Designing a minibinder against a Cohnella hydrolase/acyltransferase

The target, a hydrolase/acyltransferase from Cohnella, has this sequence: MTVKYQIPCSESDIYVLEKENAFHVTIGSKVNPLSFGNKLAEFVSLGRAVDAAEQFCKLYTLIKEYGYHLESDNFRKEGMENLSVPELLEMELTLEAMRELLERKAAVKEA

The starting binder, a helical minibinder of 90 residues, has this one: NISRAELRTERERLLSEFERALRDFEELLRRAPAEKRALMEAIFLQQKAVYDDKRARADIPSSRERERYLDDVEEKLFFFQRAVDIYRSQ

The two are predicted to dock like this:
């Protein structure tokens, strides 16, 4: 296992780990050590994994603004469907597209 | 590919480091302020269970599974050592 990339993100660090012939995007909390290294997604390409790690950090900030919290590899919010991190990262969403998705889900809940 | 001999060598190295991290964390727990002790005890018990599980698995016949085992132990150790560092610096 080799650490290939690391960025600070909010109260966490996001890592790209090389293991098992893949690149794992993993988050580790700085403030809750019980959240030690949760795998978020994996990729066959280092470049894709690095891009996904950076994208995750942007999405994470936005999704938290909508009241979600991260549990393992899913964002959860009371009364809402979970948002799968691997699926979100595969969509390669812009922040604007992610905000529109969150607004649509919030509107359905209010209806 | 990881041979059985390579497994034995790397497994002992990684588990010895894990055992050291458990001892270091237990020392920190013993000196911890009261408001931190419950969480630190939960972390210790969780990591002790991880260590015991990894130590109990001594014979791994597949080269691919031996590689997965070592990667997993190394990852678990990496994040637990990070936790030790966090609590040492509080």
């Amino acid at each position: 296992m080799t650490v290939k990339y690391q960025i600070p993100c909010s109260e966490s660090d996001i890592y790209v780990l090389e293991k098992e012939n893949a690149f794992h995007v993993t988050i580790g909390s700085k403030v809750n050590p019980l959240s030690f290294g949760n795998k978020l997604a994996e990729f066959v390409s280092l470049g894709r994994a690095v891009d996904a790690a950076e994208q995750f950090c942007k999405l994470y900030t936005l999704i938290k603004e909508y009241g979600y919290h991260l549990e393992s590899d899913n964002f959860r919010k009371e009364g809402m469907e979970n948002l799968s991190v691997p699926e979100l990262l595969e969509m390669e969403l812009t922040l604007e597209a992610m905000r529109e998705l969150l607004e649509r889900k919030a509107a359905v809940k209010e209806a | 590919n990881i041979s059985r001999a390579e497994l034995r060598t790397e497994r002992e190295r990684l588990l010895s480091e894990f055992e050291r991290a458990l001892r270091d964390f237990e020392e920190l727990l013993r000196r911890a302020p009261a408001e931190k002790r419950a969480l630190m005890e939960a972390i210790f018990l969780q990591q002790k269970a991880v260590y015991d599980d990894k130590r109990a698995r001594a014979d791994i016949p597949s080269s691919r599974e031996r590689e997965r085992y070592l990667d997993d132990v190394e990852e678990k150790l990496f994040f637990f050592q990070r936790a030790v560092d966090i609590y040492r610096s509080q």

The site combines the target's strands, which carry Val3, Asp13, Tyr15, Leu17, Lys19 and Thr26 through Ser29, with loop residues including Met1, Glu20, Phe36 and Gly37, and with Pro33 and Leu34 in a helix. The starting binder meets it mainly through helix 3, with help from helix 2. All structures and outcomes here are computed, not measured in an experiment. Each design is made from the best design so far and compared with it.

Does Leu39Arg + Phe79Val weaken the interaction? Yes, it is predicted to weaken greatly. Beforehand, the binder's Leu39 in helix 2 touches target Leu34, and its Phe79 in helix 3 lies against target Tyr15, Leu17, Thr26, Phe36 and Gly37. The variant cannot be placed reliably. Either a charge beside a leucine or the loss of a ring could be responsible.

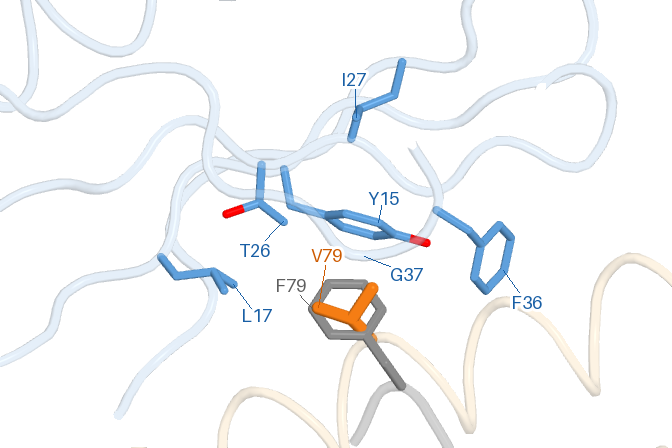
Phe79Val, with the old side chain gray, the new one orange and target residues, including Tyr15, Leu17 and Phe36, blue. The close-ups each come from a single predicted structure, whose polar contacts are dashed; some don't hold up in repeat predictions, and the text doesn't count them.

Does Asp71Met hurt or help binding? It hurts predicted binding severely. The binder's Asp71, in helix 3, hydrogen bonds to the backbone of target Met1 and Glu20 and touches target Lys19. Methionine cannot replace those carboxylate bonds, which may be why no dependable complex emerges.

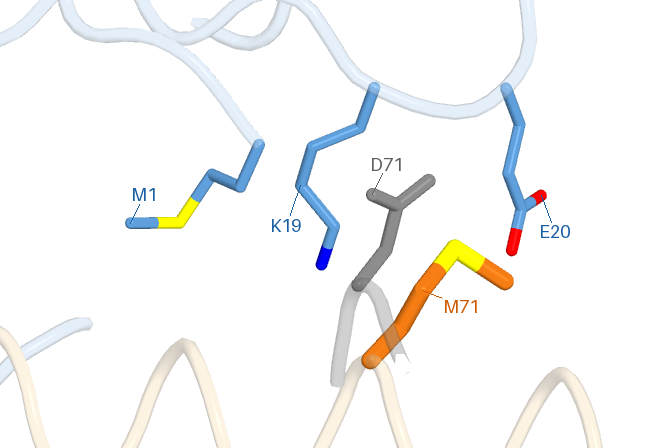
Asp71Met beside target Met1, Lys19 and Glu20.

On a budget that covers only improvements, does Asp71Asn + Ala83Met qualify? It doesn't; predicted binding falls sharply. In helix 3, asparagine keeps the shape of Asp71 without its charge, while methionine adds bulk where Ala83 meets target Phe36. The binder's placement becomes uncertain, and the two effects cannot be separated here.

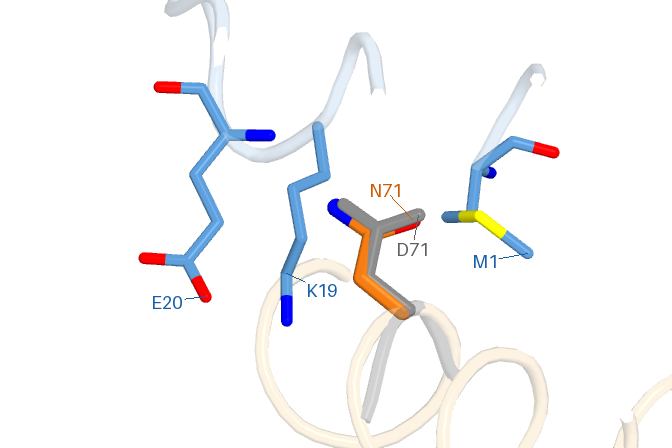
Asp71Asn, laid onto the earlier design's pose, near target Met1, Lys19 and Glu20.

Is Phe79Tyr likely to be harmful to binding? Yes, it is predicted to be very harmful. Tyrosine adds only a hydroxyl to the ring resting among target Tyr15, Leu17 and Phe36, yet no convincing bound arrangement remains. Perhaps that polar tip cannot be buried there.

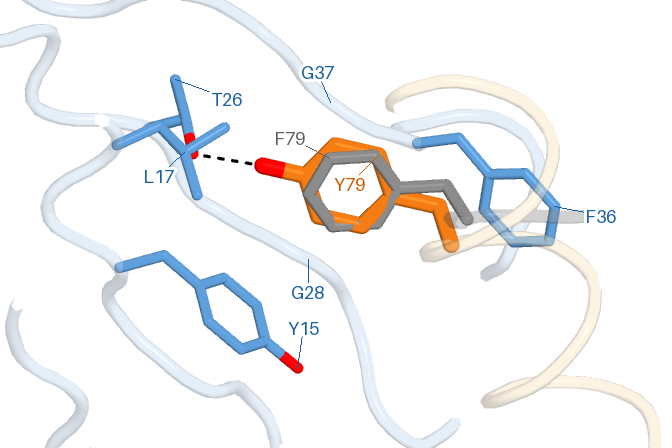
Phe79Tyr among target Tyr15, Leu17, Thr26 and Phe36.

Does Arg68His + Glu75Tyr weaken the interaction? Yes, the computed interaction is much weaker. In the binder's helix 3, Arg68 forms a salt bridge with target Glu20, while Glu75 forms one with target Lys19 and touches Leu17. The variant has no reliable placement, plausibly because it gives up those charge pairs.

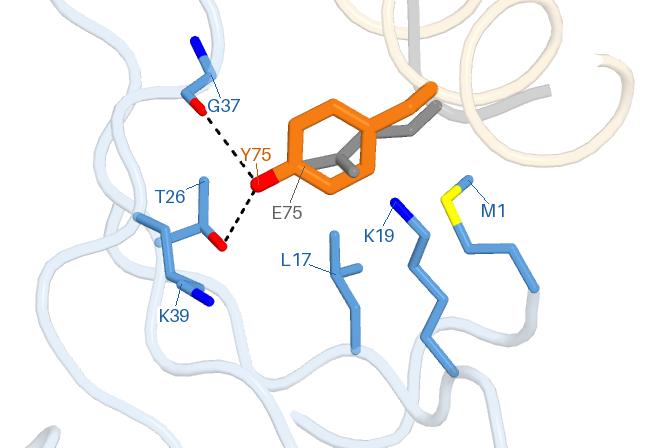
Glu75Tyr near target Met1, Leu17 and Lys19.

Does Phe79Trp hurt or help? It helps modelled binding and is carried forward. Tryptophan keeps the contacts with target Tyr15, Thr26, Phe36 and Gly37, though not Leu17. Among other shifts, the binder's Arg82 settles against target Tyr15 and its Ile86 reaches target Pro33, while its Asp71 loses the hydrogen bond to target Met1. The site seems to welcome a broader ring, so size alone is unlikely to explain the tyrosine result.

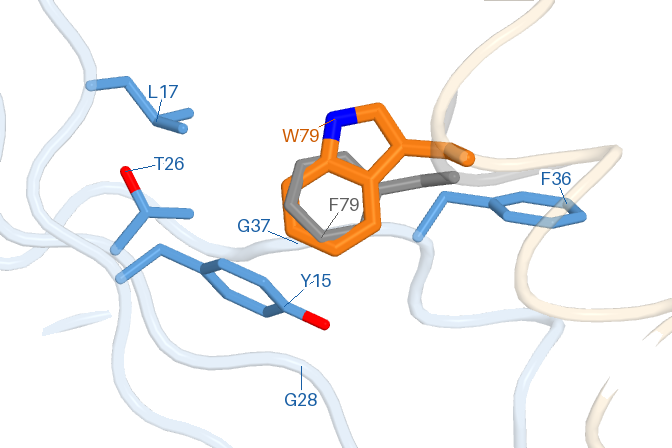
Phe79Trp among target Tyr15, Thr26, Phe36 and Gly37.

Does Ala83Met qualify as an improvement? It doesn't; predicted binding drops steeply. The binder's Ala83 now only grazes target Pro33, and methionine here is enough to leave the complex uncertain. There is probably too little room for a long side chain.

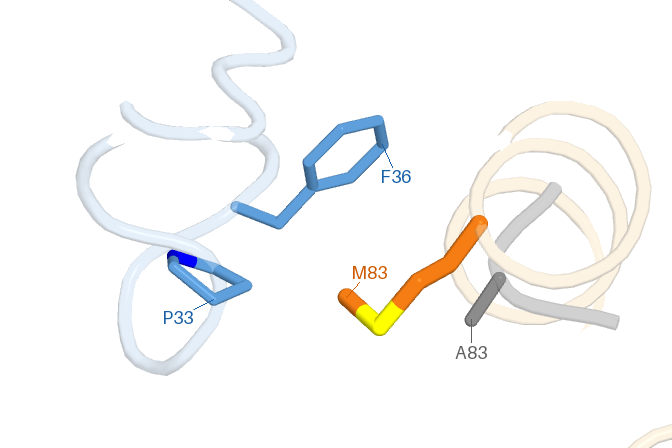
Ala83Met beside target Pro33 and Phe36.

Is Phe78Tyr likely to be harmful? Yes, the expected harm is large. The binder's Phe78, in helix 3, nestles against target Met1, Val3 and Tyr15. With tyrosine no trustworthy complex appears, suggesting that this largely nonpolar patch also tolerates a hydroxyl poorly.

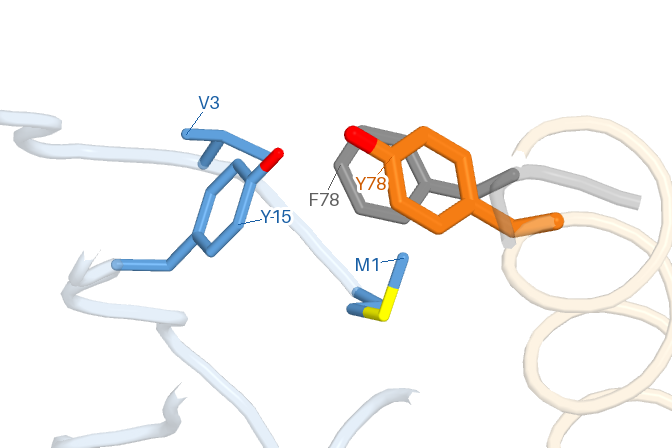
Phe78Tyr beside target Met1, Val3 and Tyr15.

Does Tyr87Leu weaken the interaction? No, the predicted interaction tightens greatly, and the mutation is kept. Near the end of helix 3, tyrosine touches only target Pro33, whereas leucine reaches both Pro33 and Leu34. The binder's Phe25 also meets target Leu34, and its Asp71 regains the bond to target Met1. A branched, nonpolar side chain may let the binder sit more snugly on this hydrophobic pair.

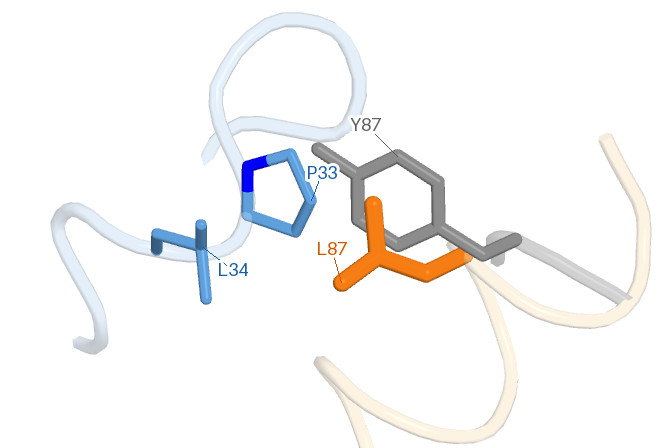
Tyr87Leu beside target Pro33 and Leu34.

Does Ala42Arg hurt or help? Neither; computed binding stays about the same, and the mutation is not kept. At this helix 2 position, neither alanine nor arginine keeps any consistent contact with the target.

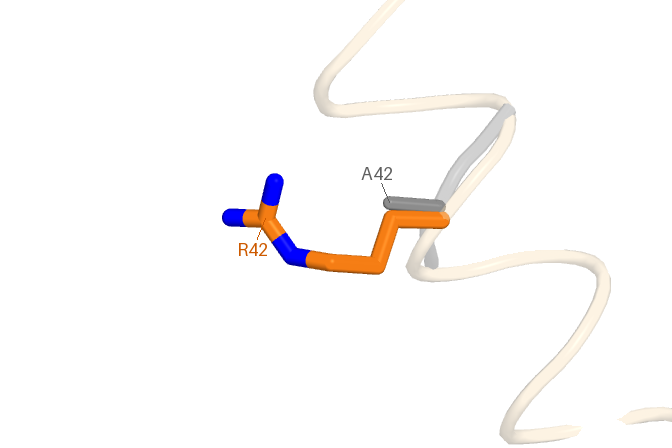
Ala42Arg, with no target residue near enough to draw.

If only gains are worth paying for, does Phe25Leu + Gln47His qualify? It doesn't; predicted binding goes down. In helix 1, leucine loses the contact Phe25 makes with target Leu34, while in helix 2 histidine touches target Phe36 as Gln47 does. Despite gains elsewhere, the binder's Phe80 and Ala83 leave target Phe36 and its Leu87 leaves target Leu34. Looser hydrophobic packing is a plausible cause, though either mutation could produce it.

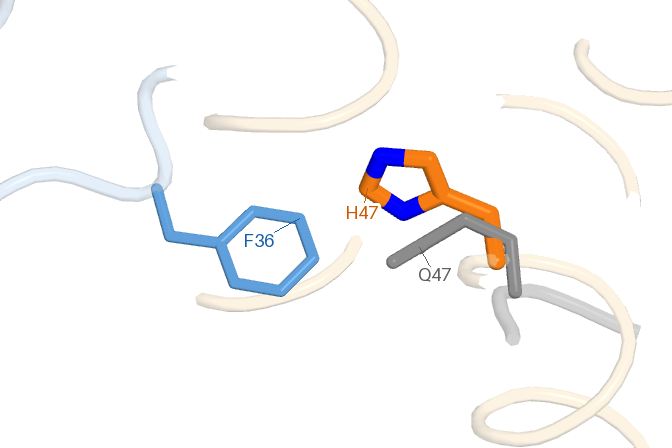
Gln47His beside target Phe36.

Is Leu39Trp + Phe78Glu likely to be harmful? Yes, it is predicted to do great harm. Tryptophan adds bulk where the binder's Leu39 just brushes target Leu34, and glutamate puts a charge where its Phe78 meets target Met1, Val3 and Tyr15. Either could explain why the binder finds no clear position.

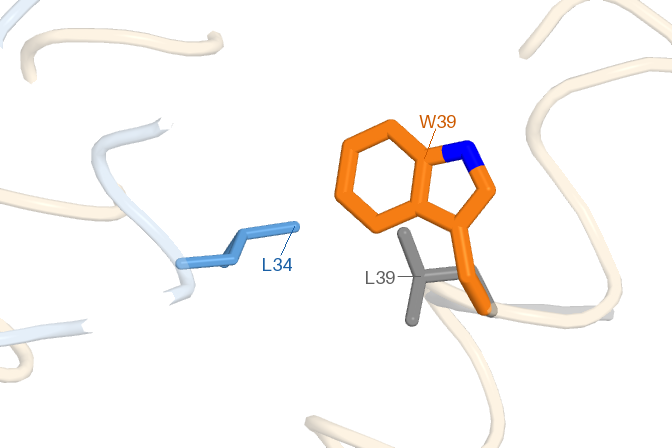
Leu39Trp, laid onto the earlier design's pose, near target Leu34.

Does Ile43Met + Arg82Asn weaken the interaction? Yes, the modelled interaction weakens drastically. In helix 2, methionine keeps the contacts of Ile43 with target Leu34 and Phe36 and adds Pro33. In helix 3, Arg82 forms a salt bridge with target Asp13 and hydrogen bonds to Tyr15 and the backbone of Gly28 and Ser29, whereas asparagine only skims Tyr15 and Ser29. Losing that network seems the likelier cause, but neither mutation is tested alone.

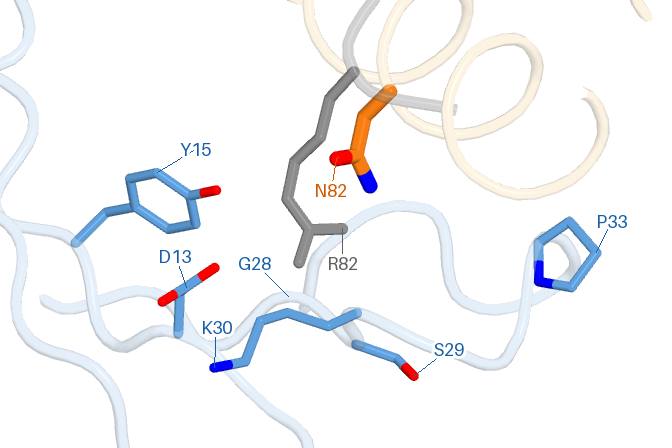
Arg82Asn near target Asp13, Tyr15, Gly28 and Ser29.

Does Arg68Glu + Leu87Val hurt or help? It hurts predicted binding badly. The binder's Arg68 only lightly touches target Glu20 at this stage, and glutamate lies against it, bringing like charges together. Valine, shorter than Leu87, keeps target Pro33 but loses Leu34, which the binder's Phe25 also loses. Repulsion and poorer packing may both contribute.

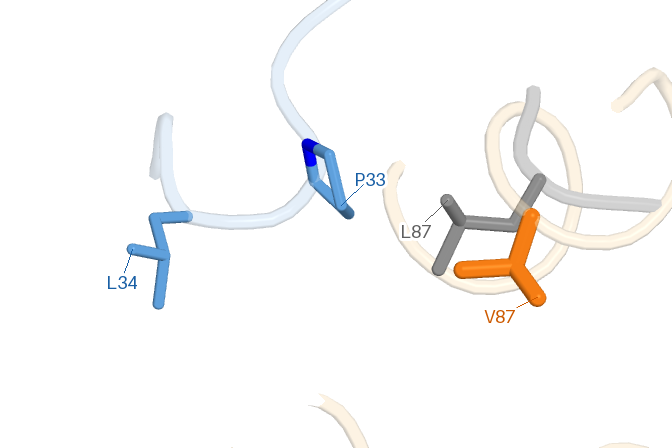
Leu87Val beside target Pro33 and Leu34.

Does Ile86Tyr + Leu87Tyr qualify as an improvement? It doesn't; computed binding falls a long way. In helix 3, Ile86 touches target Lys30 and Pro33, and its replacement touches Val31 and Pro33. Restoring Tyr87 gives up target Leu34, and the binder's Phe25 and Phe80 lose contacts too. This fits the earlier preference for leucine at 87, but leaves the effect of Tyr86 unknown.

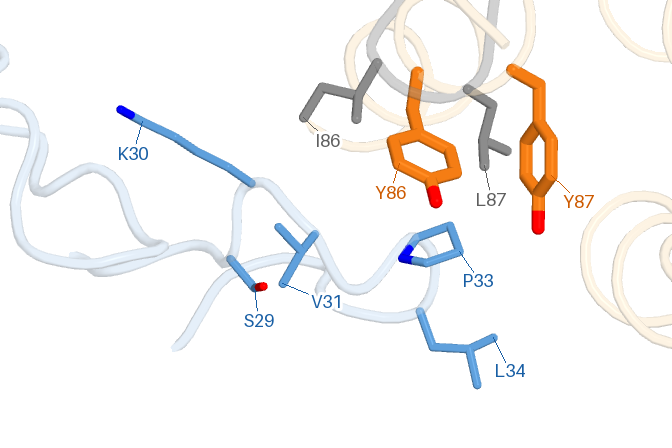
Ile86Tyr + Leu87Tyr near target Lys30, Val31, Pro33 and Leu34.

Is Phe80His likely to be harmful? Yes, it is predicted to be. The binder's Phe80, in helix 3, rests on target Phe36, while histidine makes no lasting contact. Helix 2 gains contacts, but the binder's Phe25 and Leu87 both slip off target Leu34. The smaller, more polar ring probably supports this hydrophobic cluster less well.

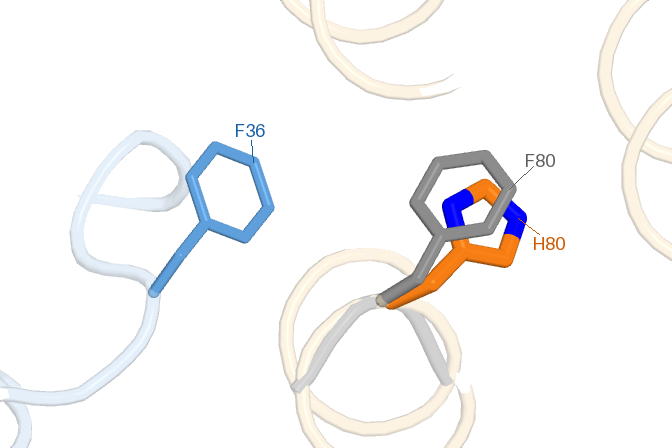
Phe80His beside target Phe36.

Does Leu14Val + Val50Ile weaken the interaction? No, the predicted interaction tightens, and both mutations are kept. Neither position 14 in helix 1 nor position 50 in helix 2 consistently touches the target, before or after. The contacts do not explain the gain, and neither mutation can be credited alone.

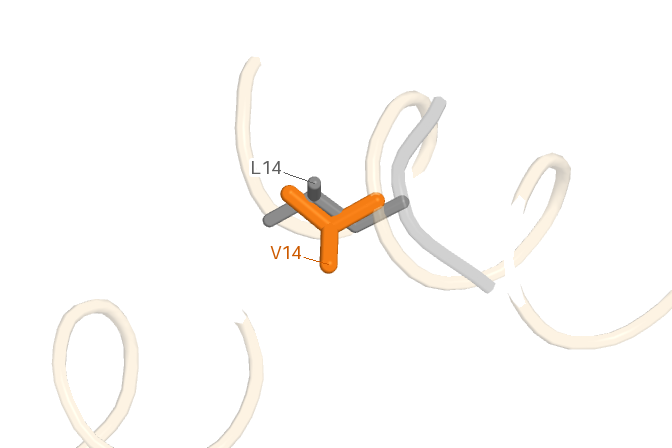
Leu14Val, with no target residue near enough to draw.

Does Gln47Val hurt or help? Neither; modelled binding is about level, and glutamine stays. Both side chains touch target Phe36 from helix 2, so this contact apparently does not need the amide.

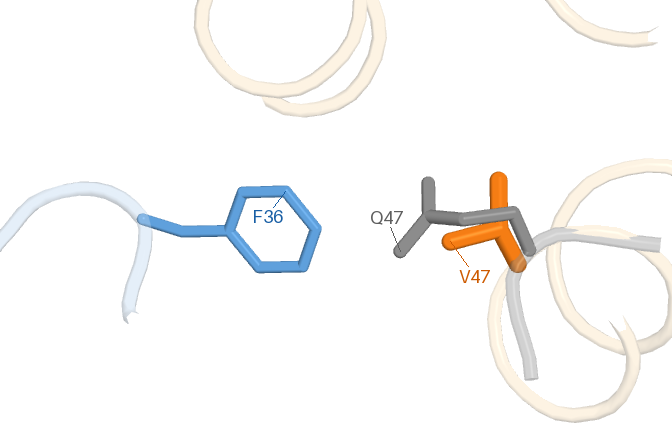
Gln47Val beside target Phe36.

The best design overall carries Leu14Val + Val50Ile + Phe79Trp + Tyr87Leu and is predicted to bind far better than the start, with a confidently modelled interface. Its sequence is: NISRAELRTERERVLSEFERALRDFEELLRRAPAEKRALMEAIFLQQKAIYDDKRARADIPSSRERERYLDDVEEKLFWFQRAVDILRSQ

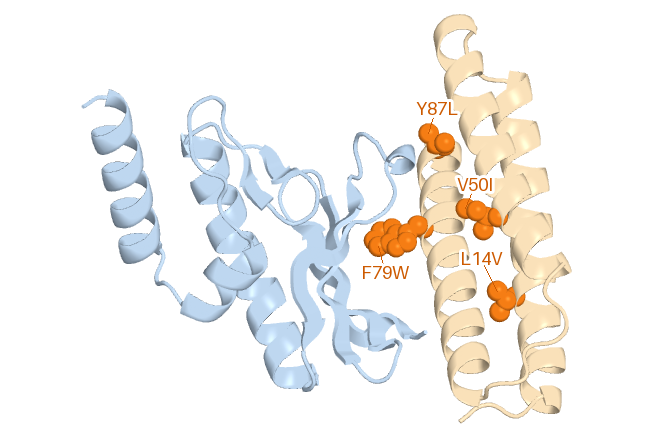
The whole final complex, with the target pale blue, the binder pale orange and the side chains that differ from the start as orange spheres.

Against this target, the predictions favor a helix 3 that combines a nonpolar face with charged anchors. They favor phenylalanine at binder position 78 against target Met1, Val3 and Tyr15, and tryptophan at 79 against target Tyr15, Thr26 and Phe36. Around target Pro33, Leu34 and Phe36, they favor leucine at 87, phenylalanine at 80 and a small alanine at 83, with the binder's Phe25 and Ile43 alongside. Among the binder's anchors, Asp71 has the most direct support. Its Arg82, Glu75 and Arg68, paired with target Asp13, Lys19 and Glu20 respectively, also look worth keeping, though each is changed only with another mutation.

The predictions argue against hydroxyls on the rings at 78 and 79, a long side chain at 83, histidine at 80, tyrosine at 87 and the loss of the carboxylate at 71.